# Nanobody variants against bacterial single-stranded DNA-binding protein

The target is bacterial single-stranded DNA-binding protein.

Target sequence: MARSINKAIIIGNLTRDPEMRYTPDGQPVTSFGVATNRNWTSKDGEKKEEAEFHNLVAWGKLAEICSQLLRKGRRVYIEGRLQTKSWEGKDGVQRQRTEIVIEDMVALDPKDSGGEGPAVNQAPKEEEVPVIEVGEEKEADKVKAKASKEKHEEISEDEIPF

Starting nanobody, numbered sequentially along the chain: QVQLVESGGGMVQPGGSLRLSCAASGFTISSAIMSWVRRAPGKGPEWVSTIIGNNGRTSYADSVKGRFTISRDNAKNTLYLQMNSLKPEDTALYYCTAPVIYVRGYSYSYKDYWGQGTQVTVSS

Predicted starting complex, target first:
């Protein structure tokens, strides 16, 4: 049985703000575009630049993260898989769209790029979860958390209604 | 410390209305993703509605569209669910939830927070 690799890796800048929506069964999905640039010198010695535009989709928790951390112009590192969707429009026309389904995302060029201090949120440094570096969203789009207190809502998932 | 506290549940007759509240402390809801999830007796959790803080966009499960309205008051740091035209199948324990993302340089982590829930009972 032959093995296949379906991997897309890009670094580029968002072309639009992330658009988050929910499926009818409540699963979050976020979509946005990313532009990647290439440069070369033409046969005449002129410097050329060209942009390639990619459609990106994130699901579940990653959709929530992308929606909160990213906005137009932010620079990102993306790993994902290619997925081409096909459908028939109301006019009977077949349509296709190739997307990168995001598997991992790192926001580059965080708004507060000069500091490794406290995160953009108000979360206490004592948070027990492992820290994985991610860039910060710009301006008014913040997620802030102060998760240093225990109450009847212990962190145990046994009490979560899922 | 993050805390979510629901209130406003109760017993109503079919066709009635209730407004649920979720007071948030320890973070600012104006940029957060906030959701309502309900759990009916003997059933698993069901997503009801979400408001996305940074653009205010709202989403609803098909079962509640047109009857329920999610909203927030950023000054009071409080999330709401206005429930109209209630049906017996809306009977459930209603929770507000928020994923909170911690960012440090290039690192992030994620934690889901839940309130204790408020009971809504719709019966004649």
């Amino acid at each position: 049985m032959a093995r296949s690799i379906n991997k897309a890796i890009i670094i580029g800048n968002l072309t639009r703000d992330p658009e988050m929506r929910y499926t009818p069964d409540g699963q979050p999905v976020t979509s946005f575009g990313v532009a990647t640039n290439r440069n070369w010198t033409s046969k005449d010695g002129e410097k050329k630049e060209e942009a390639e535009f990619h459609n990106l989709v994130a699901w579940g928790k990653l959709a929530e993260i992308c929606s909160q951390l990213l906005r137009k112009g932010r620079r990102v590192y993306i790993e994902g898989r290619l997925q081409t969707k096909s459908w028939e429009g109301k006019d009977g026309v077949q349509r296709q769209r190739t997307e990168i389904v995001i598997e991992d995302m790192v926001a580059l060029d965080p708004k507060d790029s000069g500091g490794e201090g406290p995160a953009v949120n108000q979360a206490p440094k004592e948070e027990e979860v492992p820290v994985i570096e991610v860039g910060e969203e710009k301006e008014a789009d913040k997620v802030k958390a102060k998760a240093s207190k225990e109450k009847h809502e212990e962190i145990s998932e046994d009490e979560i209604p899922f | 410390q993050v805390q979510l506290v629901e209130s406003g549940g109760g017993m109503v007759q079919p066709g009635g209305s209730l407004r649920l509240s979720c007071a948030a402390s320890g973070f600012t809801i104006s940029s957060a993703i906030m959701s309502w999830v309900r759990r009916a007796p003997g059933k698993g959790p069901e997503w009801v509605s979400t408001i996305i803080g940074n653009n205010g966009r709202t989403s609803y499960a098909d079962s509640v569209k047109g009857r329920f309205t999610i909203s927030r008051d950023n000054a009071k740091n409080t999330l709401y669910l206005q429930m109209n035209s209630l049906k017996p199948e809306d009977t459930a324990l209603y929770y507000c939830t928020a994923p909170v993302i911690y960012v440090r340089g290039y690192s992030y982590s994620y934690k889901d927070y839940w309130g204790q829930g408020t009971q809504v009972t719709v019966s004649s």

All structures and outcomes here are computed predictions, and none has been tested by experiment.

## CDR3 and the target helix

The first design makes two replacements in CDR3, I101→P and V103→T, and computed binding goes down. In the starting nanobody, I101 rests against I65, Q68 and L69 of a target helix, and V103 also touches L69. The variant cannot be placed reliably, so its contacts are unknown. Proline restricts the backbone and threonine adds polarity beside a nonpolar patch, so either could be responsible. The starting nanobody remains the parent sequence.

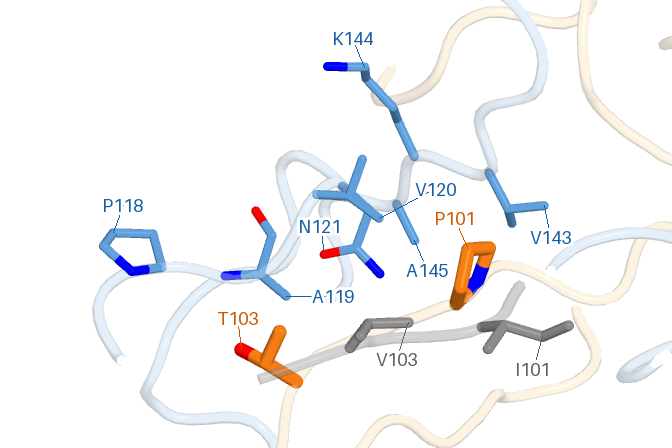
I101→P and V103→T laid onto the earlier pose, with old side chains in gray, new ones in orange and target residues, including P118 to N121, in blue. The close-ups each come from a single predicted structure, whose polar contacts are dashed; some don't hold up in repeat predictions, and the text doesn't count them.

With P99→L, also in CDR3, the nanobody is predicted to bind much more tightly. Proline touches only target E64, whereas leucine lies against both K61 and E64, and the nanobody adopts a different pose. The longer side chain probably covers the hydrocarbon stems of these charged residues, and removing the proline ring may also free the loop. L99 is carried forward.

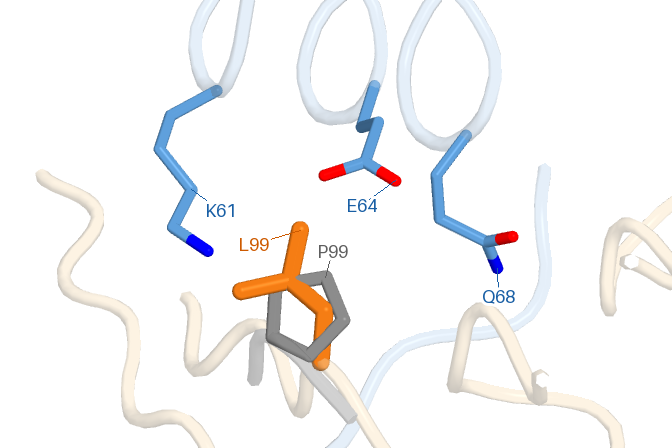
P99→L beside target K61, E64 and Q68.

The next design pairs I101→K with Y108→F in CDR3, and the modelled interface deteriorates sharply. In the parent sequence, I101 contacts target I65, Q68 and L69 and shares a backbone hydrogen bond with target N121, while Y108 covers target I65, L69 and M105. No dependable pose emerges for the variant. A lysine charge on this nonpolar surface is a plausible cause, although the lost tyrosine hydroxyl may contribute. Neither replacement is kept.

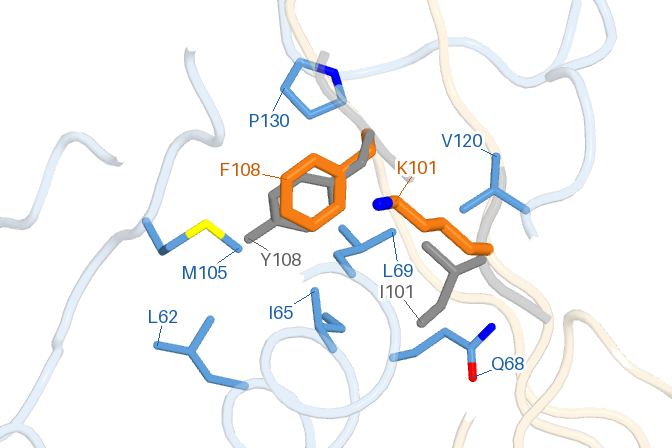
I101→K and Y108→F laid onto the earlier pose, near target I65, Q68, L69 and M105.

Combining G105→E and D112→G in CDR3 reduces predicted binding. Position 105 has no persistent contact before or after. D112, however, forms a salt bridge with target K61, which glycine cannot replace, and the pose shifts. Losing that charge pair is the likelier explanation, but the design does not separate the replacements, and both are dropped.

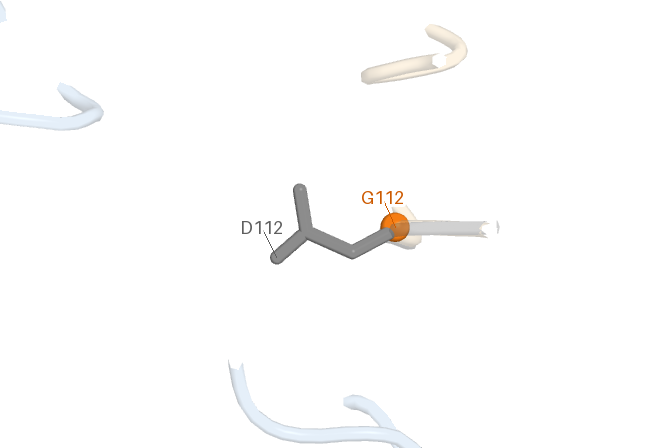
D112→G with the old binder laid onto the new pose and no target residue near enough to draw.

## CDR2 between the target strand and helix

The design carrying T50→W in CDR2 is predicted to bind more weakly. Threonine sits against Y22 on a target strand and hydrogen bonds to it. Tryptophan reaches target M20 as well as Y22, but the hydrogen bond disappears, and in the shifted pose binder S59 loses touch with Y22. The large ring seems to disturb a fit that suits a small polar residue, so T50 stays.

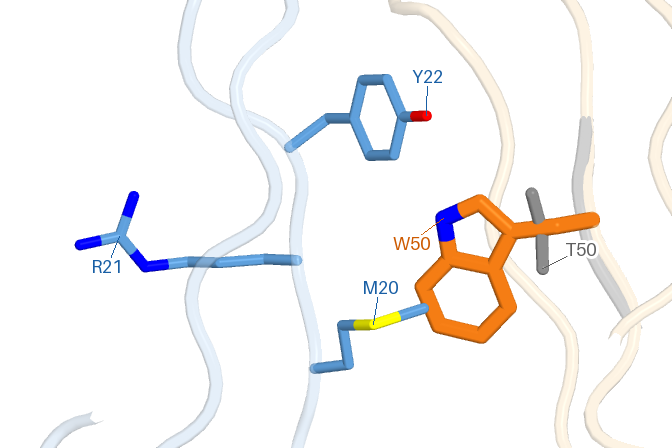
T50→W near target M20, R21 and Y22, with the old binder laid onto the new pose.

Further along CDR2, I52→N makes computed binding go down. Isoleucine lies against target M20. Asparagine gives this up and hydrogen bonds to the side chain and backbone of target S67 as the nanobody moves. Polar groups must shed water to form such bonds, which may be why they fail to repay the lost hydrophobic contact. The parent sequence keeps I52.

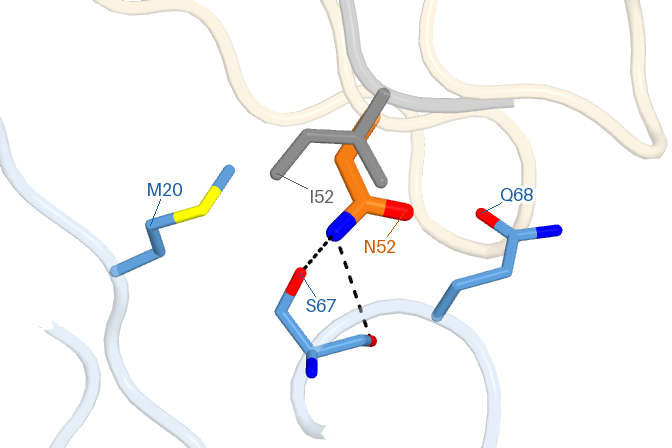
I52→N with target M20, S67 and Q68.

## Polar and charged positions in CDR3 and CDR1

After Y102→R in CDR3, predicted binding is essentially unchanged. Tyrosine lies along target N121, Q122, A123 and P124, while arginine finds no lasting partner in the shifted pose. Contact with this stretch apparently contributes little, however extensive it looks. The replacement is not adopted.

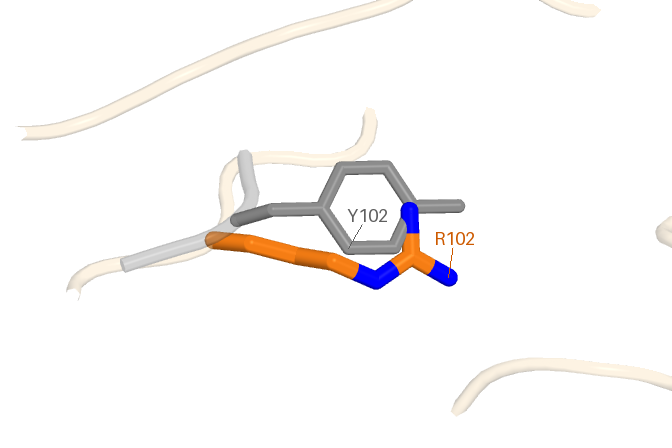
Y102→R with the old binder superimposed on the new pose and no target residue within drawing range.

S30→R in CDR1 and Y113→A in CDR3 come together, and the modelled interface improves. Serine only grazes target Q68 and A119, whereas R30 hydrogen bonds to Q68 through its backbone. Position 113 makes no stable contact in either form. The new bond does not use the arginine's charge, so the gain may come from the accompanying change in pose, which either replacement could cause. Both enter the parent sequence.

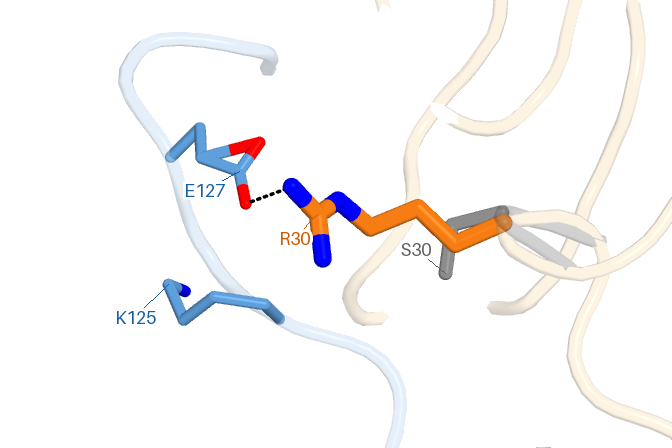
S30→R with target K125 and E127, the old binder laid onto the new pose.

With D112→N alone in CDR3, predicted binding is reduced. The salt bridge to target K61 gives way to a glancing contact, and the pose shifts. Asparagine has nearly the shape of aspartate but no charge, which suggests that the negative charge is what matters here. This also fits the earlier design containing glycine at this position. D112 is retained.

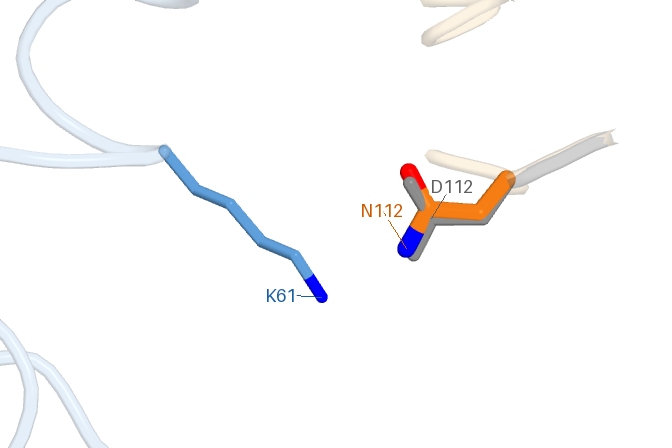
D112→N beside target K61, with the old binder overlaid on the new pose.

## Around target M20, Y22 and Q68

The next design introduces S59→I in CDR2, and computed binding goes up. Serine touches target Y22 alone, while isoleucine spans both M20 and Y22. A branched hydrocarbon probably suits the surface formed by the methionine and the aromatic ring. The pose adjusts and binder Y106 loses contact with target P110, apparently a tolerable cost. I59 is carried forward.

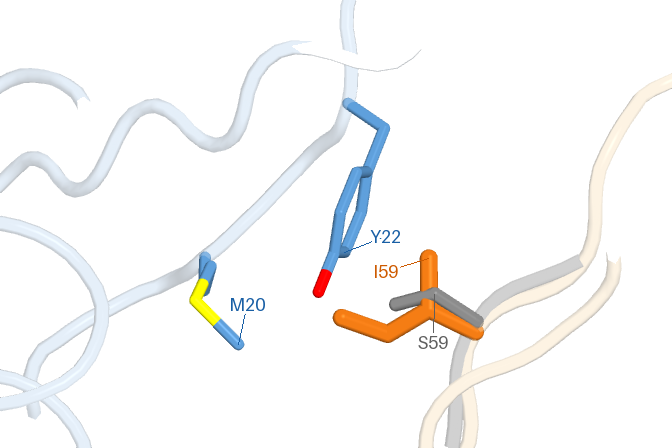
S59→I with target M20 and Y22, the old binder laid onto the new pose.

In CDR1, S31→G gives a design that is far inferior by the score. Serine only brushes target Q68. In the shifted pose, G31 and I101 make backbone hydrogen bonds to target N121, and binder Y102 settles against target N121 and P124. These added contacts do not explain the loss, though glycine may make the loop too flexible. S31 stays.

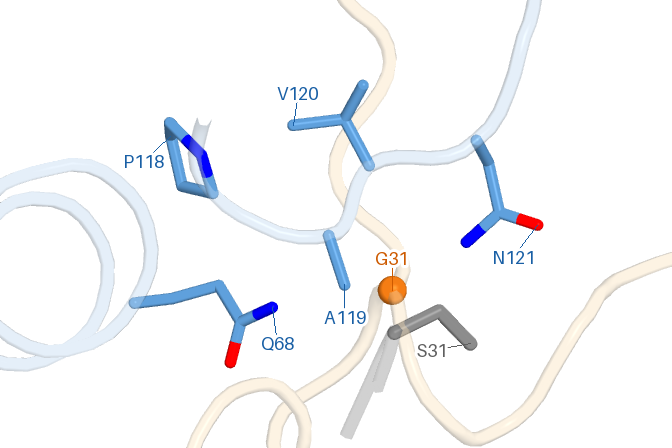
S31→G with target Q68 and the stretch from P118 to N121.

Another CDR1 replacement, I33→L, is predicted to weaken binding. Isoleucine contacts target M20 and E64, bridging strand and helix. Leucine keeps both and adds target Q68, so the contacts alone do not account for the result. Its different branching may fit less comfortably, consistent with the shift in pose. The parent sequence keeps I33.

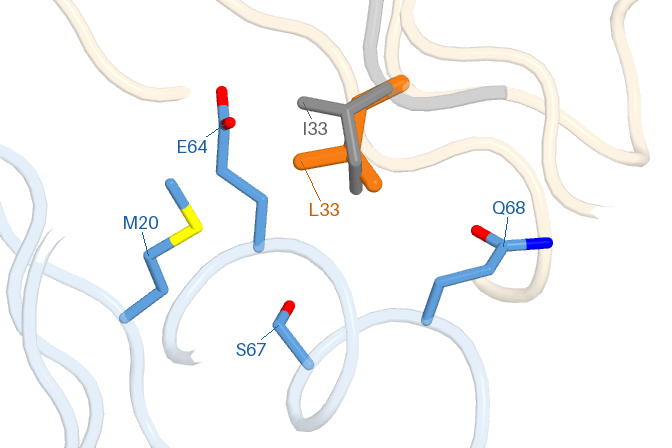
I33→L among target M20, E64, S67 and Q68.

## The CDR2 turn and peripheral loop positions

R104→S in CDR3 leaves computed binding about level. Neither residue holds a steady contact with the target, although the pose shifts. The length and charge of arginine therefore appear dispensable here. With no clear gain, the parent sequence is left as it is.

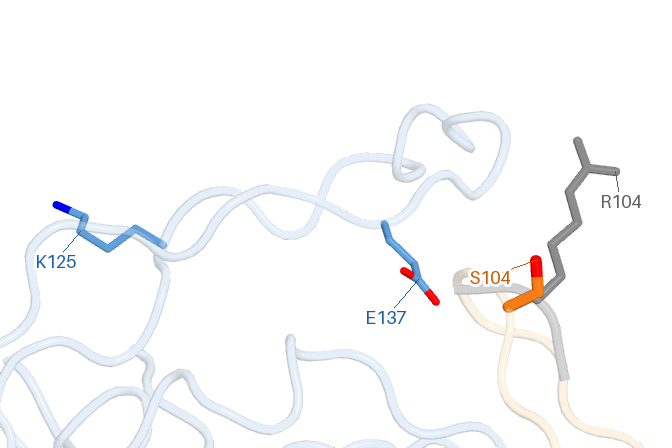
R104→S with target K125 and E137.

When N54→L is combined with I59→S in CDR2, the modelled interface deteriorates. N54 rests on target Q68, hydrogen bonds to it through its own backbone, and also bonds to the backbone of Q68. Leucine preserves the packing and its own backbone bond but lacks the amide for the other. Serine at 59 keeps target Y22 and loses M20, while binder Y108 gains target M105. Undoing the favorable I59 could explain the decline by itself, so the effect of L54 is uncertain. Neither replacement is kept.

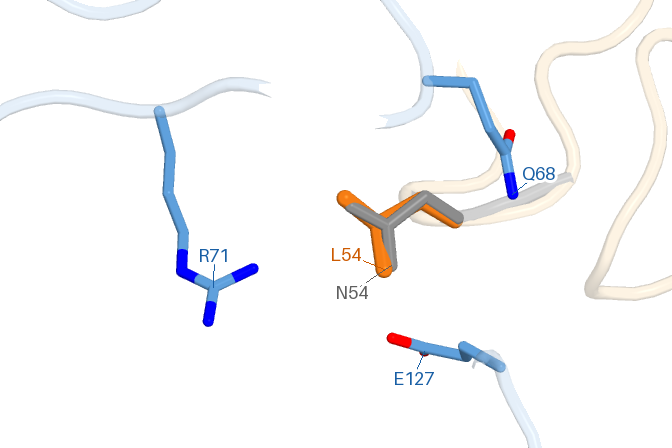
N54→L near target Q68, R71 and E127, with the old binder laid onto the new pose.

A design with R57→K in CDR2 and R104→S in CDR3 shows no appreciable change in predicted binding. R57 lies against target E19 and forms a salt bridge with it. Lysine has no steady partner in the shifted pose, and position 104 again makes no lasting contact. The E19 salt bridge thus seems less valuable than the one to target K61. Both arginines remain.

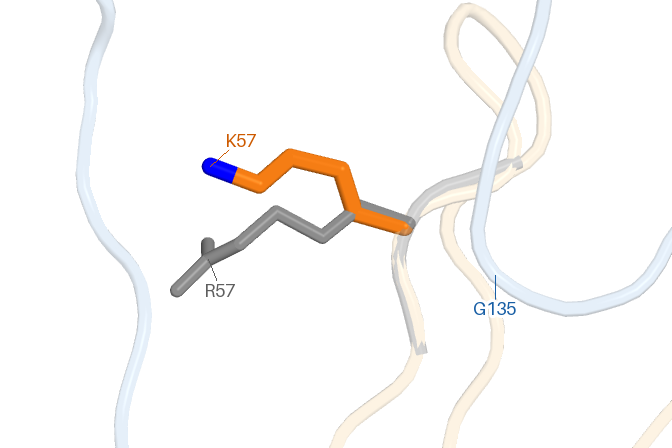
R57→K with target G135, the old binder superimposed on the new pose.

With G53→S in CDR2, computed binding goes down steeply. The glycine backbone hydrogen bonds to target Q68. Serine bonds to Q68 through its side chain instead, but binder R30 and N54 lose their backbone bonds to that residue, and I52 leaves target S67. New bonds from binder S31 to target Q68 and A119, and renewed contact of Y106 with target P110, do not compensate. Even a small side chain appears to disrupt the close backbone fit around Q68, and G53 is retained.

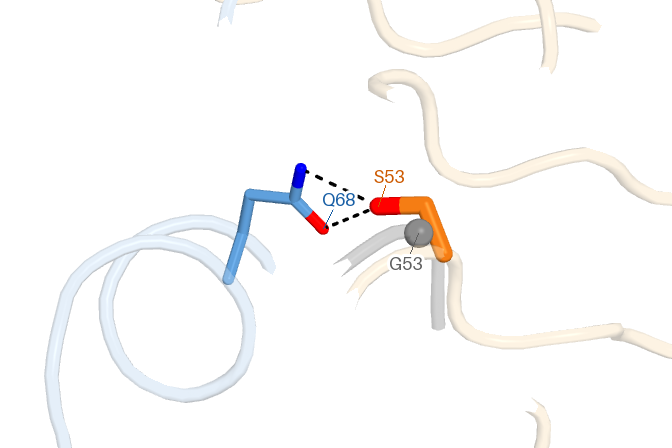
G53→S beside target Q68.

S31→D in CDR1 together with Y102→R in CDR3 leaves predicted binding about the same. Aspartate, like serine, only skims target Q68. Y102 has no persistent contact in this parent sequence, and arginine gains none as the pose shifts. Position 31 appears to tolerate aspartate, so the earlier loss may reflect glycine's flexibility more than a need for serine. Neither replacement is adopted.

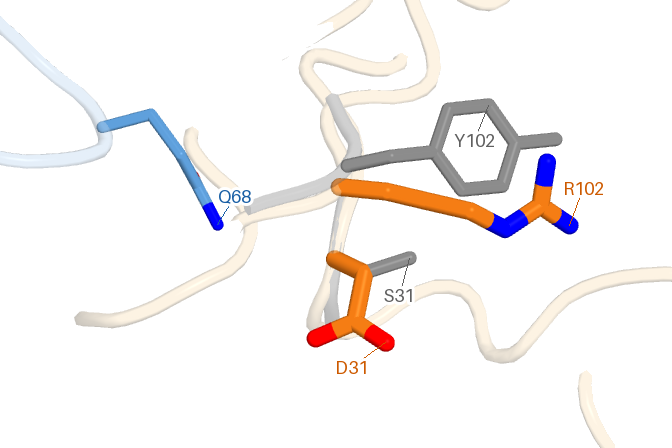
S31→D and Y102→R with target Q68, the old binder laid onto the new pose.

The design with I52→L in CDR2 is predicted to bind much more weakly. Isoleucine touches both target M20 and S67 in this parent sequence. Leucine holds only M20, and the pose shifts, with binder N54 gaining a hydrogen bond to the backbone of target S67. Asparagine and leucine both lack isoleucine's branch next to the backbone, so shape probably matters here as well as hydrophobicity. I52 stays.

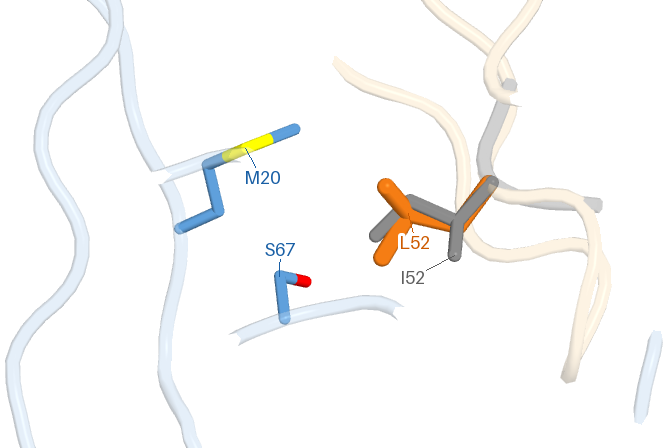
I52→L with target M20 and S67, the old binder overlaid on the new pose.

## The whole interface

The best design of the series carries S30→R, S59→I, P99→L and Y113→A. It is far superior to the starting nanobody by the score, and its interface is predicted with confidence.

Final sequence: QVQLVESGGGMVQPGGSLRLSCAASGFTIRSAIMSWVRRAPGKGPEWVSTIIGNNGRTIYADSVKGRFTISRDNAKNTLYLQMNSLKPEDTALYYCTALVIYVRGYSYSYKDAWGQGTQVTVSS

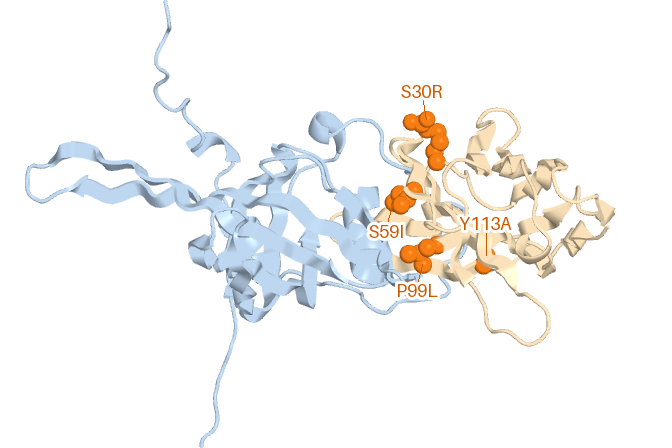
The final complex, with the target in pale blue, the binder in pale orange and side chains that differ from the start as orange spheres.

The predictions favor a binder that covers both the target helix from K61 to L69 and the strand bearing M20 and Y22. On the helix, they favor leucine over proline at binder position 99 and a negative charge at 112, facing target K61. Binder I101, V103 and Y108 cover the nonpolar patch at target I65 and L69, although their individual contributions are not isolated.

Toward the strand, the preferred binder residues are a small hydrogen-bonding threonine at 50 and isoleucines at 33, 52 and 59. Target Q68 is held largely by the binder backbone at 30, 53 and 54, an arrangement that favors glycine at 53. Binder positions 57, 102 and 104 tolerate the replacements tried.

The changes to avoid, according to the predictions, are tryptophan at 50, leucine at 33 or 52, asparagine at 52, serine at 53, glycine at 31, loss of the charge at 112 and, less certainly, proline or lysine at 101. Extra contacts along target N121 to P124 bring no evident benefit, and a close fit on the helix and strand appears to matter more.